Designing a minibinder against ribosomal protein uL11

The target is large ribosomal subunit protein uL11 from Desulfitobacterium hafniense.

Target sequence: MAKKVVGLVKLAINAGKANPAPPVGPALGQHGVNIMAFCKEYNERTKDQAGLIIPVEITVYEDRSFTFITKTPPASILLKKAANINSGSSEPNRKKVAQVSKTKVREIAETKMKDLNAASVEAAMSMVEGTARSMGITIVEG

Starting binder sequence: SREARRQRAMYEVAKRELAELQPEPEMERYFLRLLERVRTARSREELERVFVELFSRMLEYDLARQ

Predicted complex (target, then binder):
Amino acid sequence: MAKKVVGLVKLAINAGKANPAPPVGPALGQHGVNIMAFCKEYNERTKDQAGLIIPVEITVYEDRSFTFITKTPPASILLKKAANINSGSSEPNRKKVAQVSKTKVREIAETKMKDLNAASVEAAMSMVEGTARSMGITIVEG
Amino acid sequence: SREARRQRAMYEVAKRELAELQPEPEMERYFLRLLERVRTARSREELERVFVELFSRMLEYDLARQ
């Protein structure tokens, strides 16, 4: 049964915390998507990822049914957490403003592999390192 | 218009989900009042505010009776 796609909704939602508040409710409502069903299913599927903001792509079909896929958070968000460069915590800077180890870069790259079109973990690491450098994050060995 | 079509779509989804919720009569009357405000909202700002209020109340009600 091939259903015709009539809409695509892209959102970023705190894991486990989808609810009718903006932007979720109005975005889904204007596409006729069952809001309570989506919130329940999204929250169940993301309950293990508390603390993360999870991108979601919701496909809306002509019969008003939906499917969705979740993506890993953007590399910039993962790097910020790894480097601990939140504005409120940067006061006691020991060496540099922000640093991330190559080991941590590999962990982020492996997490991102399902969303990246990279041919290998090494290629994914290069992409993550590029993002880190653009953010001013220094990459260190170890 | 696009705005009118958007408002109608939001109204129809709210109406459907309210019917599926099957609330007790006094709560149904309350939700129906909010639903009517979705239908009759005169600005995008009002439409979104009332829509969010309706769904937040429906979710709270559904969870409380579990």

Every structure and binding outcome here is computed, and none is measured.

Trial 1. Problem: The mutation is R to D at position 16, in the binder's first helix, where arginine lies against the similarly charged target R64. I need a binder at least as good as the running best. Does this variant clear that bar? Solution: Yes, it is predicted to match the starting design, which stays the running best. D16 cannot be placed reliably, and removing the apparent repulsion brings no evident benefit.

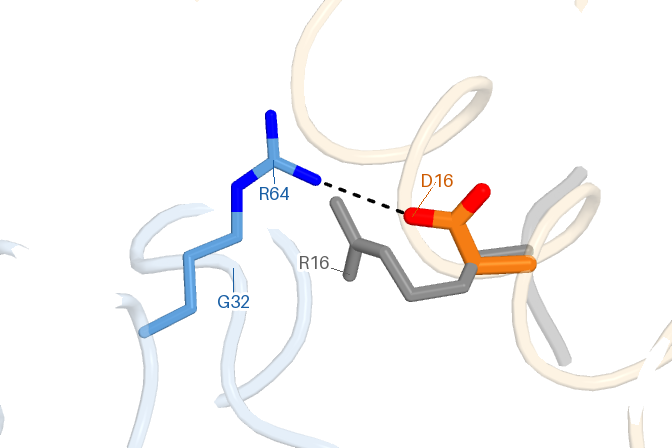
R to D at position 16, with the old side chain gray, the new one orange, and target G32 and R64 blue. Throughout, dashed lines are the polar contacts of just the one model drawn; the text goes by what most predictions agree on, which may be fewer bonds.

Trial 2. Problem: Binder R6 touches and hydrogen-bonds to target Q30, while binder E20 hydrogen-bonds to target N34. Do R to H at position 6 and E to N at position 20 together gain affinity? Solution: No, predicted affinity falls. The new arrangement is uncertain. Shorter side chains may miss these partners, but neither mutation can be blamed individually.

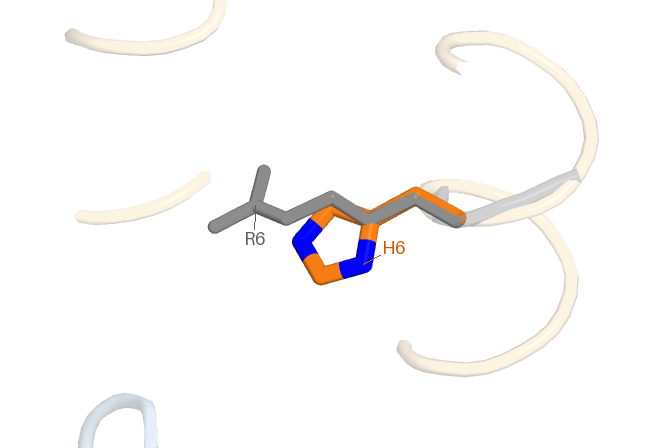
R to H at position 6, with the old binder laid onto the new pose and no target residue near enough to draw.

Trial 3. Problem: Binder E17 rests against target N34 and I35 and hydrogen-bonds to the backbone of I35 and M36. What's the binding verdict on E to Q at position 17? Solution: Probably unfavorable, with weaker binding predicted. The new contacts are unresolved, but a neutral amide may hold backbone NH groups less well than a carboxylate does.

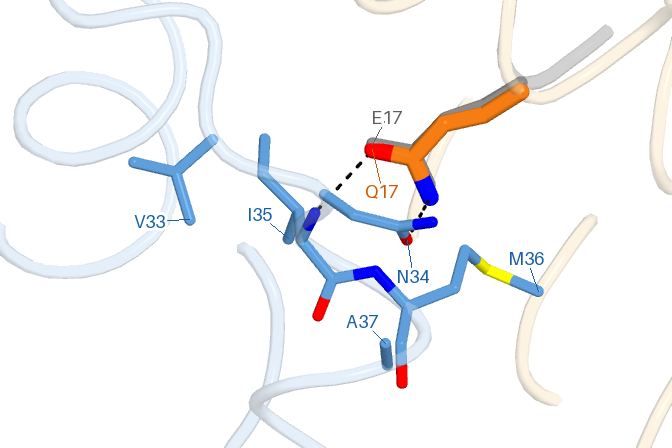
E to Q at position 17, beside target N34, I35 and M36.

Trial 4. Problem: Binder V13, in the first helix, sits against target G29 and G32. Would V to N at position 13 be preferred over the running best? Solution: Yes, it is predicted to bind better and is carried forward. N13 keeps those contacts and adds hydrogen bonds to the backbone of target G29 and V33. Glycines leave the main chain accessible, which likely suits a small amide able to bond where valine cannot.

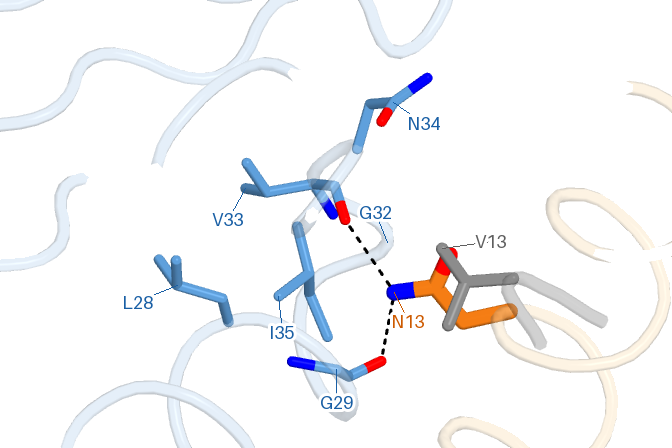
V to N at position 13, facing target G29, G32 and V33.

Trial 5. Problem: Binder N13 bonds to the backbone of target G29 and V33, and F51, in the binder's third helix, covers target G25, P26, G29 and I35. Does combining N to Y at position 13 with F to N at position 51 improve binding, or is it a liability? Solution: It's a large predicted liability. No dependable pose emerges. Lost hydrogen bonds, lost nonpolar contact or both could be responsible.

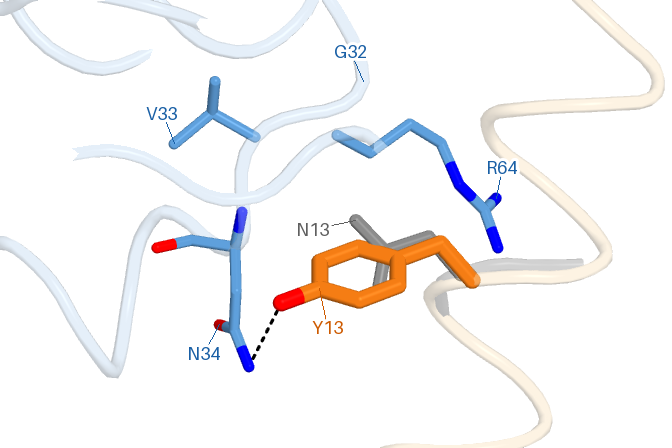
N to Y at position 13, with the old binder laid onto the new pose, near target G32, V33, N34 and R64.

Trial 6. Problem: Binder R16 still lies against target R64. Does R to Q at position 16 give a binder at least as good as the running best? Solution: Yes, predicted binding is about equal, though the mutation is not kept. Q16 hydrogen-bonds to target R64, while binder M10 loses contact with target Q30 and binder F51 with target G29. These changes may offset each other.

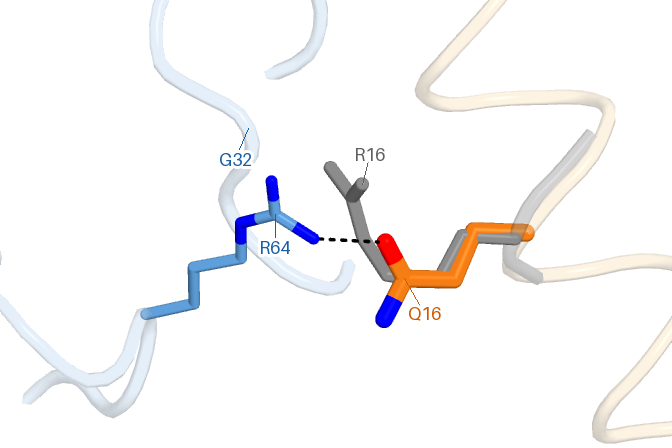
R to Q at position 16, beside target G32 and R64.

Trial 7. Problem: Binder N13 nestles against target G29 and G32 while bonding to the nearby backbone. Is N to Y at position 13, alone, a gain-of-affinity mutation? Solution: No, it sharply reduces predicted affinity, even with binder F51 intact. Y13 has no reliable placement, but its ring is probably too large to reproduce the amide's close fit.

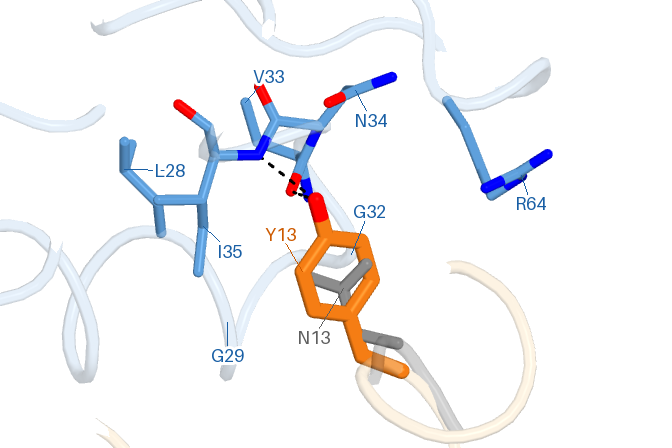
N to Y at position 13, with target G29, G32, V33 and R64.

Trial 8. Problem: The amide of binder N13 reaches the main chain of target G29 and V33. What's the binding verdict on N to M at position 13? Solution: Unfavorable, with far weaker binding predicted and no trustworthy pose. Methionine is flexible, but long and unable to replace those hydrogen bonds. Together with valine and tyrosine, it suggests that this site favors both compactness and polarity.

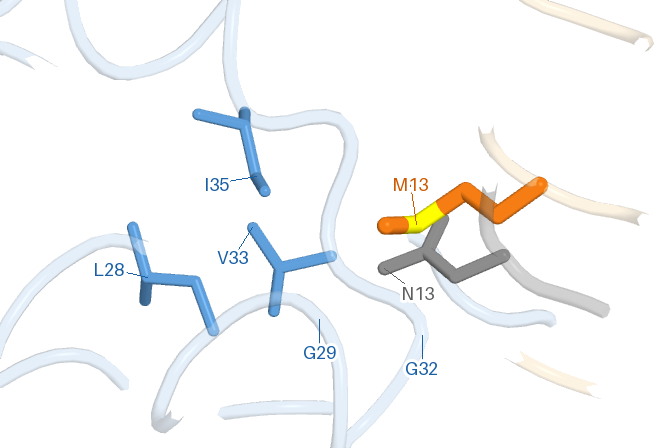
N to M at position 13, near target G29, G32 and V33.

Trial 9. Problem: Binder E48, in the third helix, touches target P26. Would E to L at position 48 be preferred for engaging the target? Solution: No, the running best is predicted to bind better. L48 still touches P26, and binder R16 gains a hydrogen bond to the backbone of target G32. However, binder R6 loses its hydrogen bond to target Q30, and binder F51 and L59 lose target G29 and M36, respectively. A shift across the interface may explain the cost.

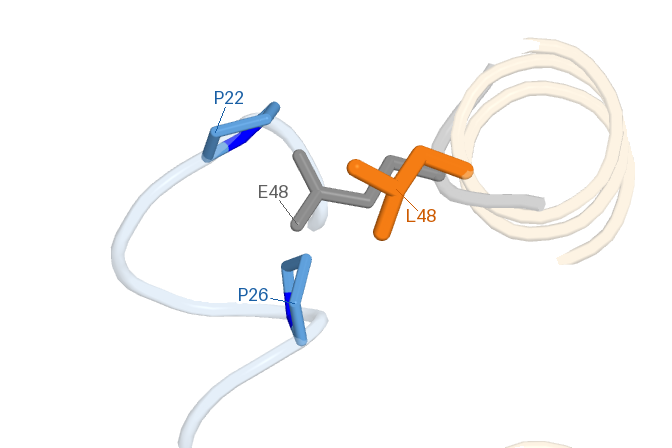
E to L at position 48, beside target P22 and P26.

Trial 10. Problem: Binder D62, late in the third helix, touches target M36 and forms a salt bridge with target K40. Does D to F at position 62 improve binding, or is it a liability? Solution: It's a predicted liability. F62 keeps the M36 contact but cannot pair with lysine's charge as aspartate does. Binder L59 gains target N19 and P20, while binder V52 loses target P20 and A21 and binder F55 loses M36. Leaving K40 without its polar partner may contribute.

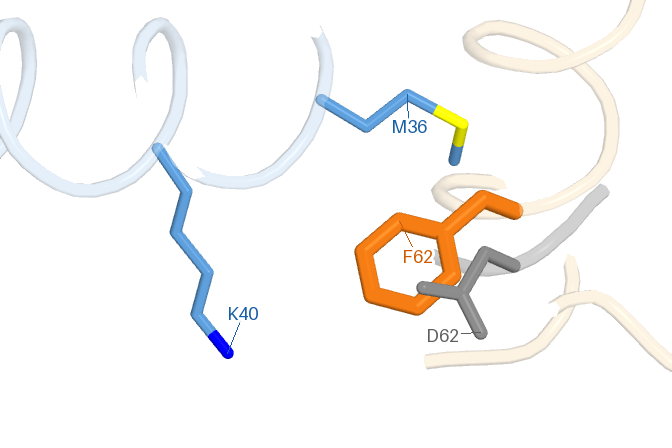
D to F at position 62, beside target M36 and K40.

Trial 11. Problem: Binder E48 meets target P26, and binder L59 meets target M36 and K40. With E to M at position 48 and L to D at position 59, does the variant at least equal the running best? Solution: No, its predicted binding falls far short. The pose is uncertain. Placing a charge against the nonpolar M36 could be costly, although this trial cannot separate the mutations.

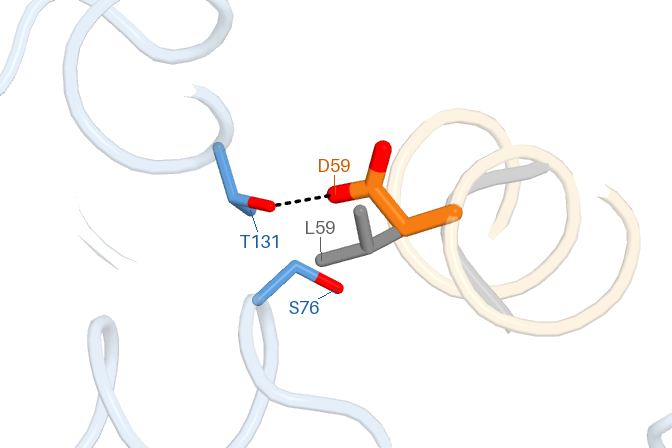
L to D at position 59, with the old binder laid onto the new pose, near target S76 and T131.

Trial 12. Problem: Binder A9, in the first helix, contacts target Q30. Is A to N at position 9 a gain-of-affinity mutation? Solution: No, predicted affinity is essentially unchanged, so alanine stays. N9 keeps the contact and hydrogen-bonds to the Q30 backbone, but binder L59 loses target M36. An added hydrogen bond need not bring a net gain.

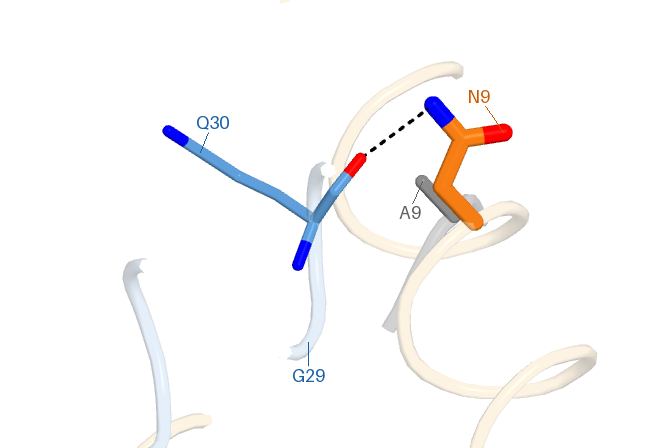
A to N at position 9, beside target G29 and Q30.

Trial 13. Problem: Binder F51 covers target G25, P26, G29 and I35, while binder D62 touches target M36 and pairs with K40. What's the verdict on F to Y at position 51 plus D to F at position 62? Solution: Indifferent, with no real change in predicted binding, and neither is kept. Y51 retains the ring's contacts, and F62 leans on K40. Binder N13 loses its hydrogen bond to target G29, and binder F55 loses target M36. Binder Q66 gains a hydrogen bond to K40, perhaps compensating for the missing salt bridge.

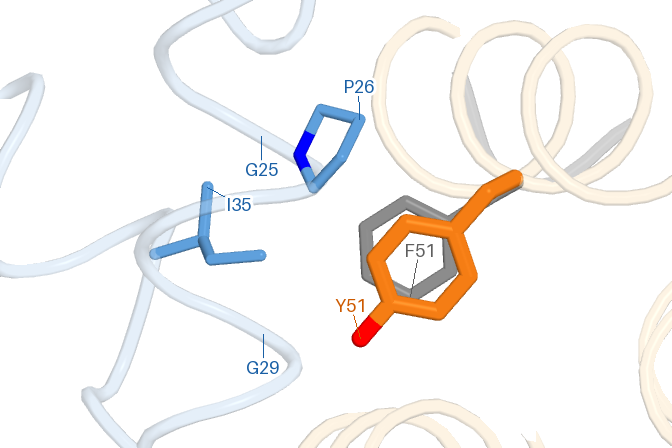
F to Y at position 51, facing target G25, P26, G29 and I35.

Trial 14. Problem: Binder F55, midway along the third helix, contacts target P20, I35 and M36. Would F to M at position 55 be preferred over the running best? Solution: Yes, it is predicted to bind better and is carried forward alongside N13. M55 touches P20 and I35, though neither it nor binder D62 now reaches M36. A flexible chain may fit this nonpolar patch more comfortably, but the contacts alone do not explain the gain.

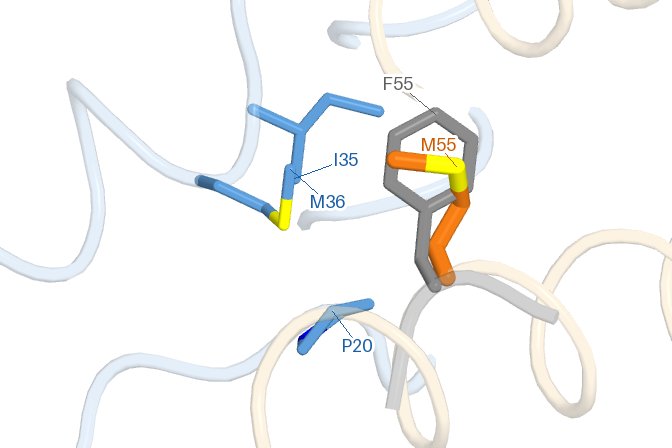
F to M at position 55, with target P20, I35 and M36.

Trial 15. Problem: Binder F51 now lies over target G25, G29 and I35. Does F to N at position 51 improve binding, or is it a liability? Solution: It's a severe predicted liability. The variant has no well-defined placement. A small polar side chain probably cannot replace the broad ring covering the glycines and isoleucine.

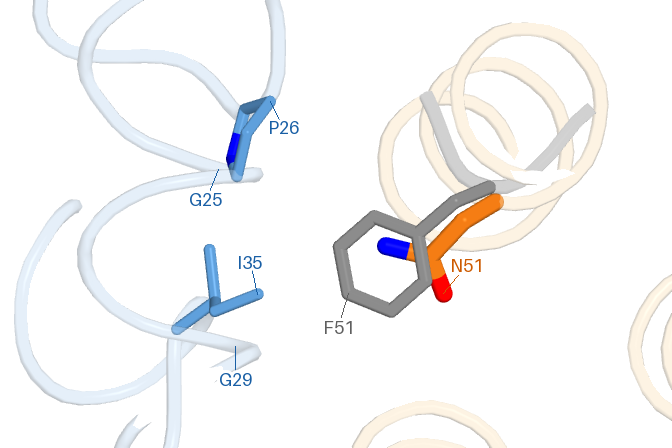
F to N at position 51, near target G25, P26, G29 and I35.

Trial 16. Problem: Binder M58, in the third helix, rests on target M36. I need to match or beat the running best. Does M to W at position 58 clear that bar? Solution: No, predicted binding is far weaker. The contacts of W58 are uncertain, but its rigid bulk may crowd a site that accommodates methionine.

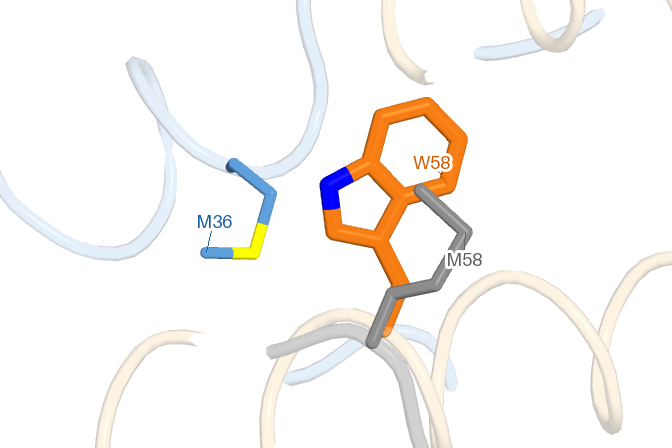
M to W at position 58, beside target M36.

Trial 17. Problem: Binder S56 only grazes target P20, and binder L59 touches target M36 and K40. Do S to T at position 56 and L to F at position 59 together gain affinity? Solution: Yes, predicted affinity improves, and both are carried forward. T56 brushes target P20 and A21, while F59 spreads across target N19, P20, M36, C39 and K40. The ring's wider coverage is a plausible reason, but the gain belongs to the pair.

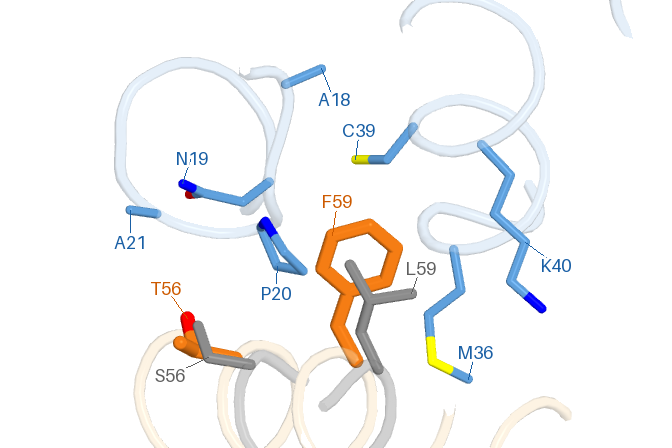
S to T at position 56 and L to F at position 59, with target N19, P20, A21, M36, C39 and K40.

Trial 18. Problem: Binder F51 still covers target G25, G29 and I35. What's the binding verdict on F to Y at position 51 alone? Solution: Unfavorable, with weaker binding predicted. Y51 keeps the same partners, while binder N13 comes to rest against target G29 and trades its backbone hydrogen bond there for one to G32. The hydroxyl may disturb this shared site. Yet the G29 bond also disappears in the neutral trial 13, so its loss is an incomplete explanation.

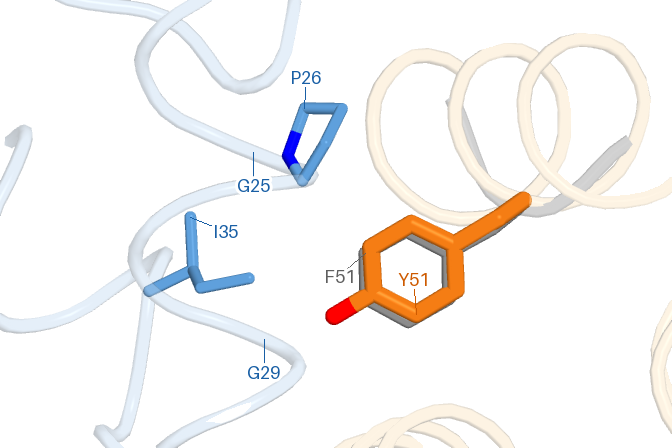
F to Y at position 51, beside target G25, P26, G29 and I35.

The overall best design comes from trial 17. It carries V to N at position 13, F to M at position 55, S to T at position 56 and L to F at position 59. It is predicted to bind far better than the start, with moderate confidence in its modelled interface.

Final binder sequence: SREARRQRAMYENAKRELAELQPEPEMERYFLRLLERVRTARSREELERVFVELMTRMFEYDLARQ

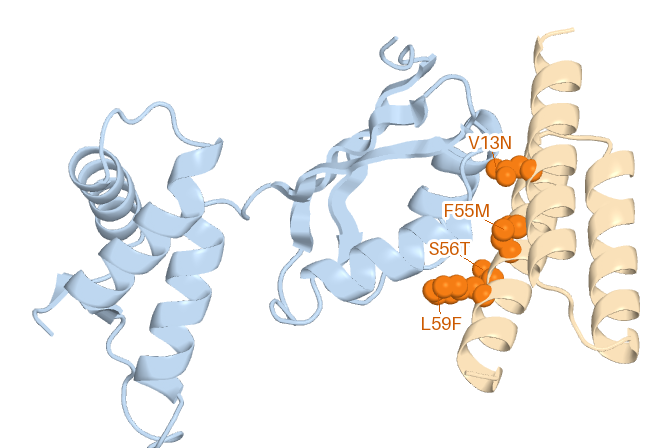
The final complex, with the target pale blue, the binder pale orange and side chains that differ from the start as orange spheres.

On the binder's first helix, the predictions favor polar groups that reach the target's backbone: a compact asparagine at position 13 for target G29 and V33, and probably glutamate at 17 for target I35 and M36. They also favor keeping binder R6 and E20, tested only together, opposite target Q30 and N34. The mutations tried at positions 9 and 16 make little difference.

On the third helix, they favor a fitted nonpolar face: phenylalanine at 51 over target G25, G29 and I35, methionine at 55 against target P20 and I35, methionine at 58 against target M36, and phenylalanine at 59, accompanied by threonine at 56. Aspartate at 62 supplies a partner for target K40, and glutamate is preferred to leucine at 48.

The predictions argue most strongly against long or bulky residues at binder position 13, a small polar residue at 51, tryptophan at 58, and methionine at 48 combined with aspartate at 59.